The starting design was a 90-residue minibinder that rested its first helix and the neighbouring strands of its sheet against a mostly helical face of its target, the sulfate transporter/antisigma-factor antagonist STAS from Desulfocurvibacter africanus. The structures and effects on binding described here were computed rather than measured, and are best read as plausible guesses.

Target sequence: MGNCEKVDDRLVLSGEFTIEHAADLKAFLAEAAAAGGPGLVDLTQVTRAGISLFQLLISFATTMEASGFDVRFTGLNEYLTSLAETAGVRDALAPHIAEGG

Starting binder sequence: MEKVKLYVVPVKKEKDGSYEPFLLEVPLPSEEVMERHIKLYKEEAKELNLSLAPFNEDGINILAVFPSGVKEEEAKEIAKEAVEEEIKSQ

Folding the sequences together gives this model.
């Protein structure tokens, strides 16, 4: 359902990211972290998300920053923002959200 | 203390019939937020035809997530073992 792709200097997530595919997403992000990035995660094309998406993004950001790399999330639409607020993880995401969207 | 930790453990049956649990360690700011997360997982599970079994083992909060073909008691044991191994490795 969901697709993860490294495009130039971005990690592009598209489609659906639920608990069923969390292992694949974790593996993708772990590989990116081991490679030192990129640290720009584009969420514009995410169409459906379970709470595990945010848990994995926060973990990715923590790992990258521990290695000295900055992480930014872009493309959080109203749907993703509302889910993050409902889940109570908005504060954990906020330092990584790119200004202007 | 207000901070809590929830271990979310999807239990997936592999092609050879074995189980390869996957583990998400989820630090959360409060029990209230943890209960909110469990509720959200329940809603997601309904849409995906998955079952959930939240339980507490020696003060450790665990949420087993498993397909309908897995018995709850089996999923809980697999999730408990995965969490014990993760904690032991820390």
């Amino acid at each position: 359902m969901g697709n993860c792709e490294k495009v130039d200097d971005r990690l592009v997530l598209s489609g659906e990211f639920t608990i069923e595919h969390a292992a694949d997403l974790k593996a993708f992000l772990a590989e990116a972290a081991a490679a030192g990035g990129p640290g720009l995660v584009d969420l514009t094309q995410v169409t459906r998300a379970g709470i595990s998406l945010f848990q994995l993004l926060i973990s990715f950001a923590t790992t990258m920053e521990a290695s000295g790399f900055d992480v930014r999330f872009t493309g959080l639409n109203e749907y993703l923002t509302s889910l993050a607020e409902t889940a109570g993880v908005r504060d954990a995401l906020a330092p990584h959200i790119a200004e202007g969207g | 203390m207000e901070k809590v930790k929830l271990y979310v453990v999807p239990v997936k049956k592999e092609k050879d019939g074995s189980y390869e649990p996957f583990l998400l360690e989820v630090p959360l700011p409060s029990e209230e937020v943890m209960e909110r997360h469990i509720k959200l997982y329940k809603e997601e599970a309904k849409e995906l035809n998955l079952s959930l079994a939240p339980f507490n083992e020696d003060g450790i909060n665990i949420l087993a997530v498993f397909p309908s073909g897995v018995k709850e008691e089996e999923a809980k044991e697999i999730a408990k073992e995965a969490v014990e191994e993760e904690i032991k490795s820390q």

Along the binder's helix, R36, H37 and L40 gathered around target A87, and H37 and Y41 hydrogen-bonded to target Q55. Farther along, E44 bonded to the backbone of target I19, E47 formed a salt bridge with target R48, and L48 lay against target E20. From the sheet, P10 met target I19, F22 covered target A22, A23 and K26, and L24 and V26 reached target L56 and Q55, respectively. This design served as the first lead, and each variant was built on the current lead and compared with it.

The first variant, P10L+E47P+L48E, changed the residues facing target I19, R48 and E20. It was expected to reduce affinity sharply, and the binder could no longer be placed reliably. Proline probably disturbed the helix while removing the salt bridge, and the new glutamate may have repelled target E20, but the effects could not be separated.

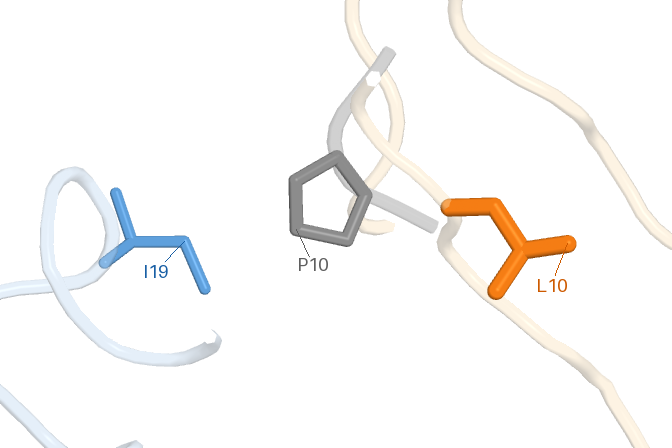
P10L beside target I19, with the old side chain in gray, the new one in orange and the target residue in blue. These views use one predicted model apiece and draw its polar contacts as dashes; only those that persist from model to model count as bonds in the text.

P10G alone removed the ring that lay against target I19. Predicted affinity fell steeply, and no dependable binding arrangement emerged. Glycine offers no side chain to cover an isoleucine, and its flexibility may also have loosened the first strand.

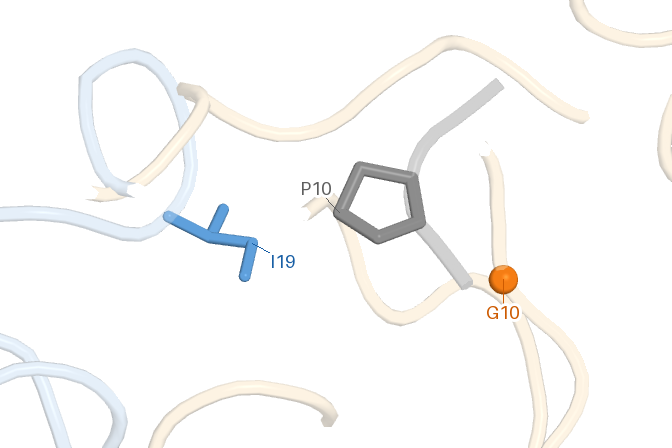
P10G shown with target I19.

In E2S+L50E+S68E, two loop residues without lasting target contacts changed together with L50, which grazed target I19 and E20. The combination was expected to reduce affinity greatly. Its position on the target was uncertain, although a plausible culprit was the carboxylate at position 50, close to both a hydrophobic and an acidic target side chain.

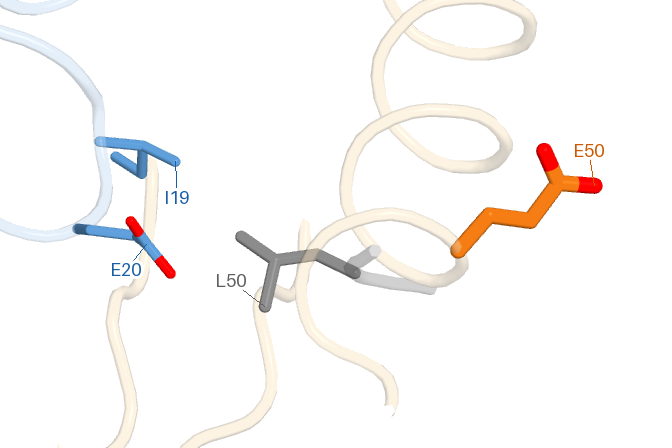
L50E near target I19 and E20.

L23I+Y41F+L48P involved L23, whose backbone bonded to target K26, Y41, which touched target I19, I51 and Q55, and L48, beside target E20. A large loss of affinity was predicted, with no trustworthy model of the complex. Phenylalanine lacks the hydroxyl for the bond to target Q55, and proline could have distorted the end of the helix, so either may have contributed.

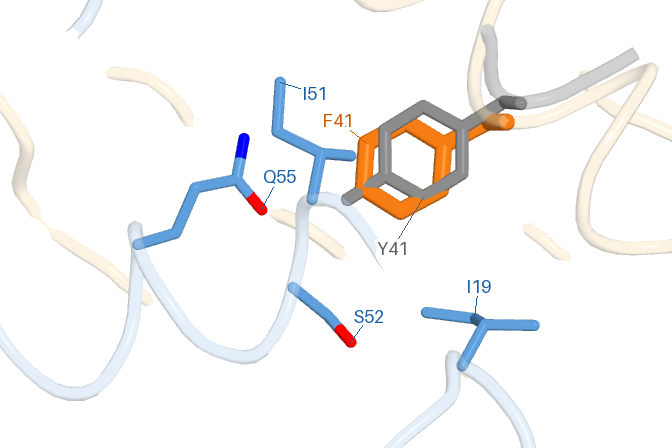
Y41F among target I19, I51, S52 and Q55.

E81K reversed a charge on the binder's second helix, at a site with no persistent target contact. Expected affinity was essentially unchanged, and the mutation was not kept. The lysine also stayed clear of the target, which probably explained the indifference.

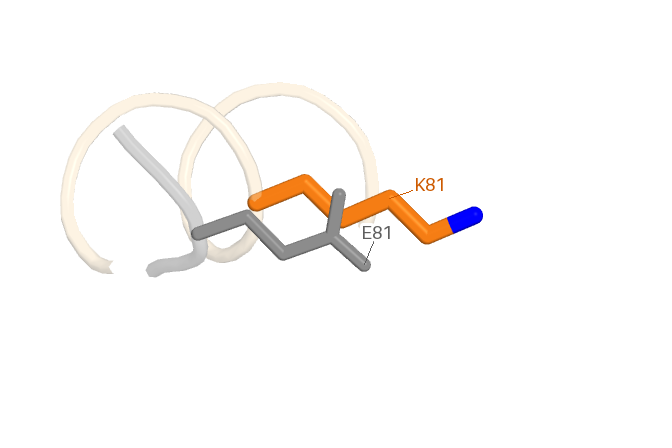
E81K, with no target residue near enough to be drawn.

V26A+H37N shortened two side chains around target Q55: V26 had leaned on it, while H37 had bonded to it and contacted target I51 and A87. The pair was expected to enhance affinity and became the current lead. A26 still touched target Q55, and N37 kept the contact with target I51 and the hydrogen bond to the backbone of target A87. Position 37 gave up its bond to target Q55, and Y41 lost contact with target I19. The contacts alone did not explain the gain, though smaller residues may have eased crowding.

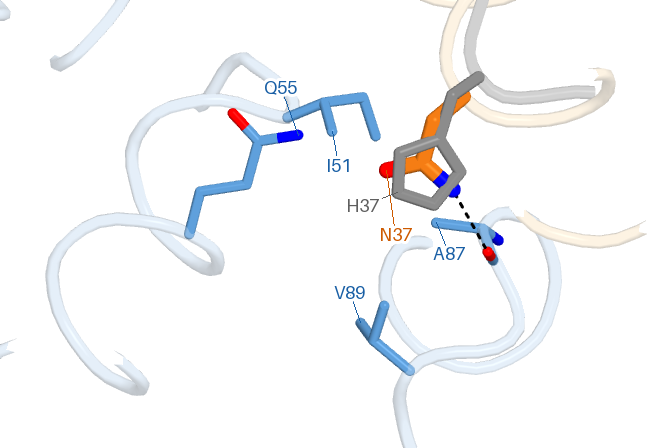
H37N with target I51, Q55, A87 and V89.

F22L+Y41A+E44R replaced the ring over target A22 and A23, the ring against target I51, S52 and Q55, and the glutamate at target T18 and I19. These mutations were expected to reduce affinity severely, and they left the binder's placement unresolved. Lost aromatic surface was one likely cause. Another was that an arginine side chain cannot accept a hydrogen bond from a backbone amide, as E44 presumably did.

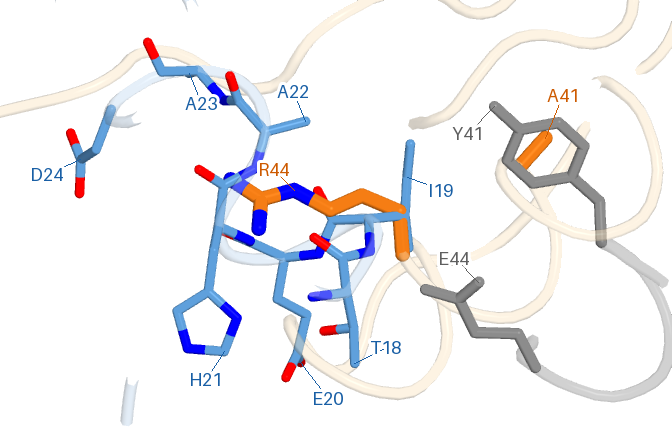
E44R and Y41A alongside the target segment from T18 to D24.

F22W+Y41Q+E44L gave those same three contact sites a larger ring, a polar amide and a hydrocarbon side chain. Computed affinity again dropped far below that of the current lead, without a convincing docked structure. Both variants had removed the tyrosine and the carboxylate, which suggested that at least one mattered, although a need for phenylalanine at position 22 could also have explained them.

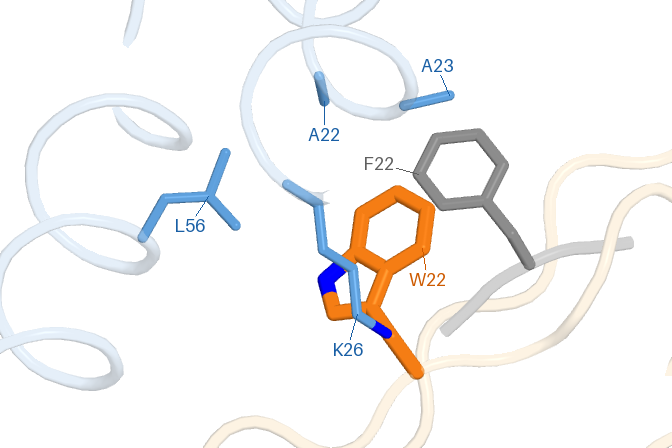
F22W with target A22, A23, K26 and L56.

P10Y+F66A+E84K exchanged the proline at target I19 along with two residues that had no stable contact with the target. This variant was expected to enhance affinity greatly, and all three mutations were carried forward. Y10 spanned target I19 and E20, L24 gained target S52 and Q55, and L48 gained target T18. Meanwhile L23 lost its backbone bond to target K26, L24 left target A22 and N37 left target I51. The tyrosine plausibly covered more of the target than proline had, but removing F66 may also have let the sheet resettle, so no single mutation could take the credit.

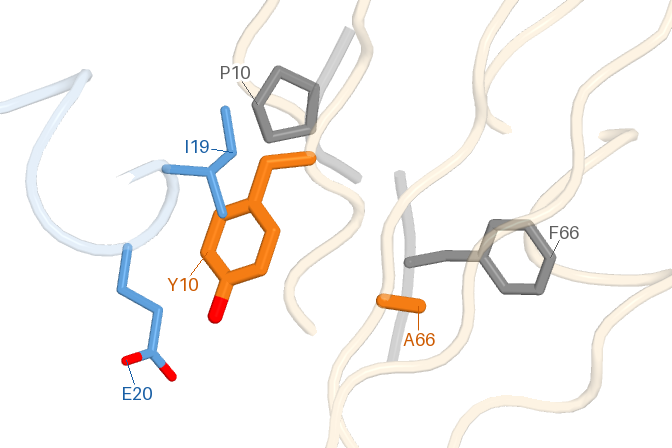
P10Y and F66A with target I19 and E20.

L28V+R36K+E44S altered a residue that brushed target V89, the arginine then bonded to the backbone of target T86, and the glutamate bonded to that of target I19. The prediction was a heavy loss of affinity, with no well-defined complex. Serine was probably too short to stand in for glutamate, and lysine may have been a poor match for the hydrogen-bonding geometry of arginine.

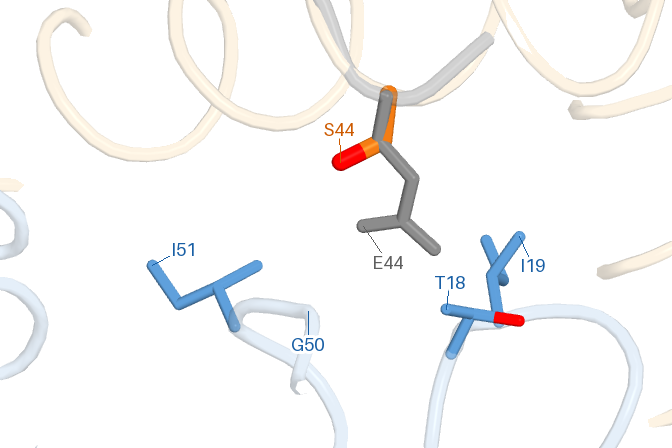
E44S with target T18, I19, G50 and I51.

R36W+L48H put aromatic rings in place of the arginine at target T86 and the leucine on target T18 and E20. It was expected to reduce affinity markedly. H48 formed hydrogen bonds to both of those target neighbours, but W36 merely rested on target T86 without the backbone bond, and Y10 lost its contacts with target I19 and E20. New polar bonds must compete with water, and these apparently did not repay what was lost.

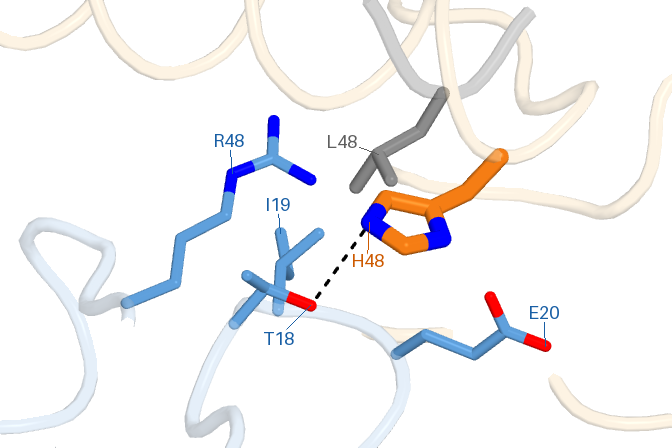
L48H with target T18, I19, E20 and R48.

V65I added one carbon to a residue on the fourth strand that only just reached target I19. Affinity was predicted to rise, making this variant the current lead. I65 now sat against target I19, with no other contacts gained or lost. The longer side chain likely filled a small hydrophobic gap while keeping the branched shape that suits a strand.

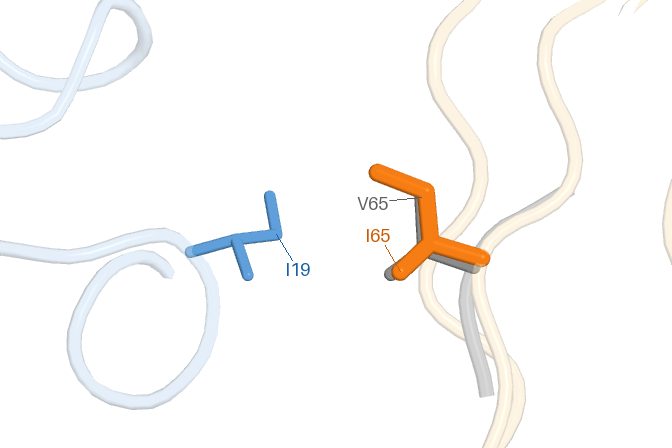
V65I next to target I19.

L24T+A26T placed threonines where L24 lay across target S52, Q55 and L56 and where A26 met target Q55. A large reduction in affinity was expected. Both threonines only skimmed target Q55, and L40 lost target L83. Although threonine favors strands, it probably lacked the reach and nonpolar surface of leucine at position 24, and its branching may have fitted poorly at position 26.

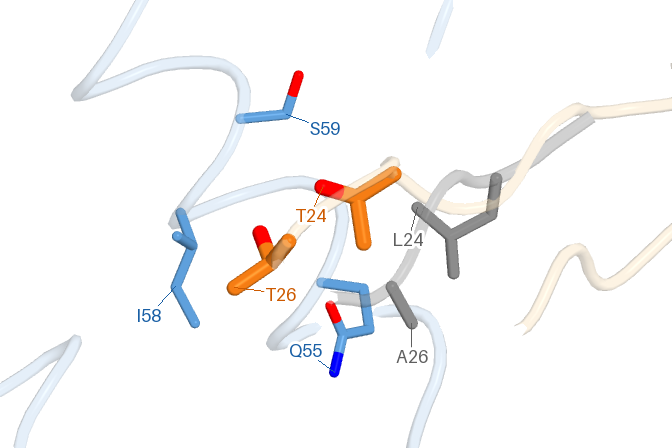
L24T and A26T with target Q55, I58 and S59.

L50M offered a longer, more flexible side chain where leucine made marginal contact with target I19 and E20. Predicted affinity held about level, so the current lead kept its leucine. Methionine did settle against both target residues, but the cost of ordering its flexible chain may have cancelled the benefit.

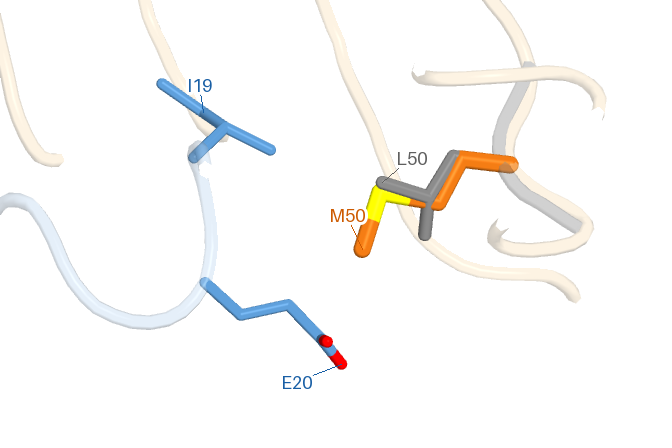
L50M beside target I19 and E20.

L50R brought a positive charge to that same site on the fringe of target I19 and E20. This mutation was expected to reduce affinity substantially. The arginine formed no salt bridge with target E20, nor any lasting target contact, although Y41 regained target I19. Together with the tolerated methionine and the earlier glutamate-containing variant, this suggested that position 50 suited a nonpolar residue better than a charge of either sign.

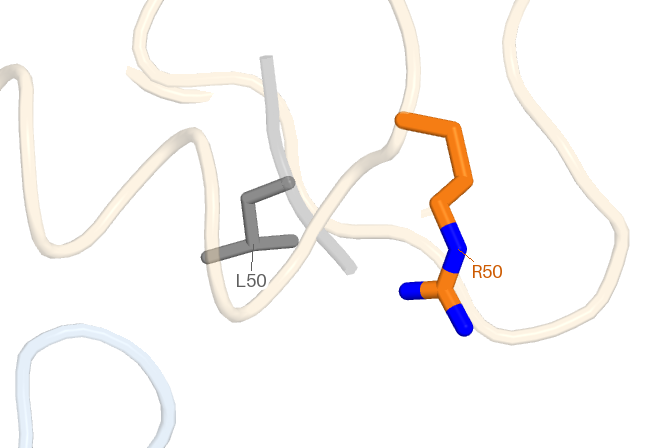
L50R, with no target residue close enough to appear.

L24Y+R36I changed the leucine on target S52, Q55 and L56 and the arginine bonded to the backbone of target E85 and T86. Modelled affinity declined sharply. Y24 kept the leucine's partners and added target K26, but I36 scarcely reached target T86, V33 lost target G88 and L40 lost target L83. Losing the arginine's bonds may have loosened this part of the helix, though the bulkier tyrosine could also have shifted the binder.

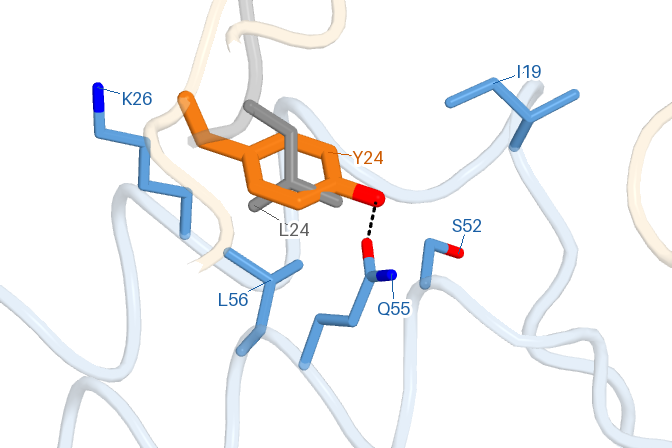
L24Y with target I19, K26, S52, Q55 and L56.

The best design overall carried P10Y+V26A+H37N+V65I+F66A+E84K. Its interface was modelled with confidence, and its predicted affinity was far above that of the starting design.

Final binder sequence: MEKVKLYVVYVKKEKDGSYEPFLLEAPLPSEEVMERNIKLYKEEAKELNLSLAPFNEDGINILAIAPSGVKEEEAKEIAKEAVKEEIKSQ

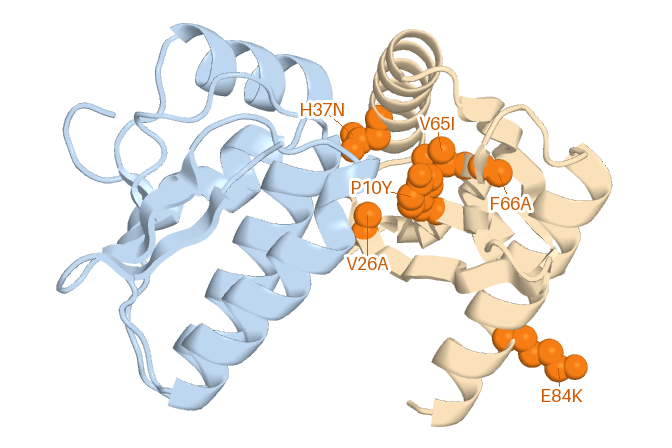
The whole final complex, with the target in pale blue, the binder in pale orange and the side chains that differ from the start as orange spheres.

Taken together, the predictions favored a binder that surrounded target I19 and its neighbours T18 and E20 with nonpolar and aromatic side chains: tyrosine at position 10, leucine at 48, leucine or methionine at 50, and isoleucine at 65, the only gain traced to a single mutation. A second patch had F22 over target A22, A23 and K26, and L24 across target S52, Q55 and L56, with a small residue at 26. On the helix, L40 and Y41 covered target I51, with L40 also reaching target L83, T86 and A87.

The favored polar residues mostly addressed the target's backbone: E44 at target I19, R36 at target E85 and T86, and N37 at target A87, while E47 paired with target R48. Every variant that replaced F22, R36, Y41, E44 or L48 was predicted to bind much more weakly, though always in company with other mutations. The predictions also argued against glycine at 10 and charge at 50 and, less directly, against proline in the contact helix and threonines at 24 and 26. Added contacts did not by themselves raise expected affinity, least of all when they came at the expense of the helix's bonds to the target backbone or the cover over target I19.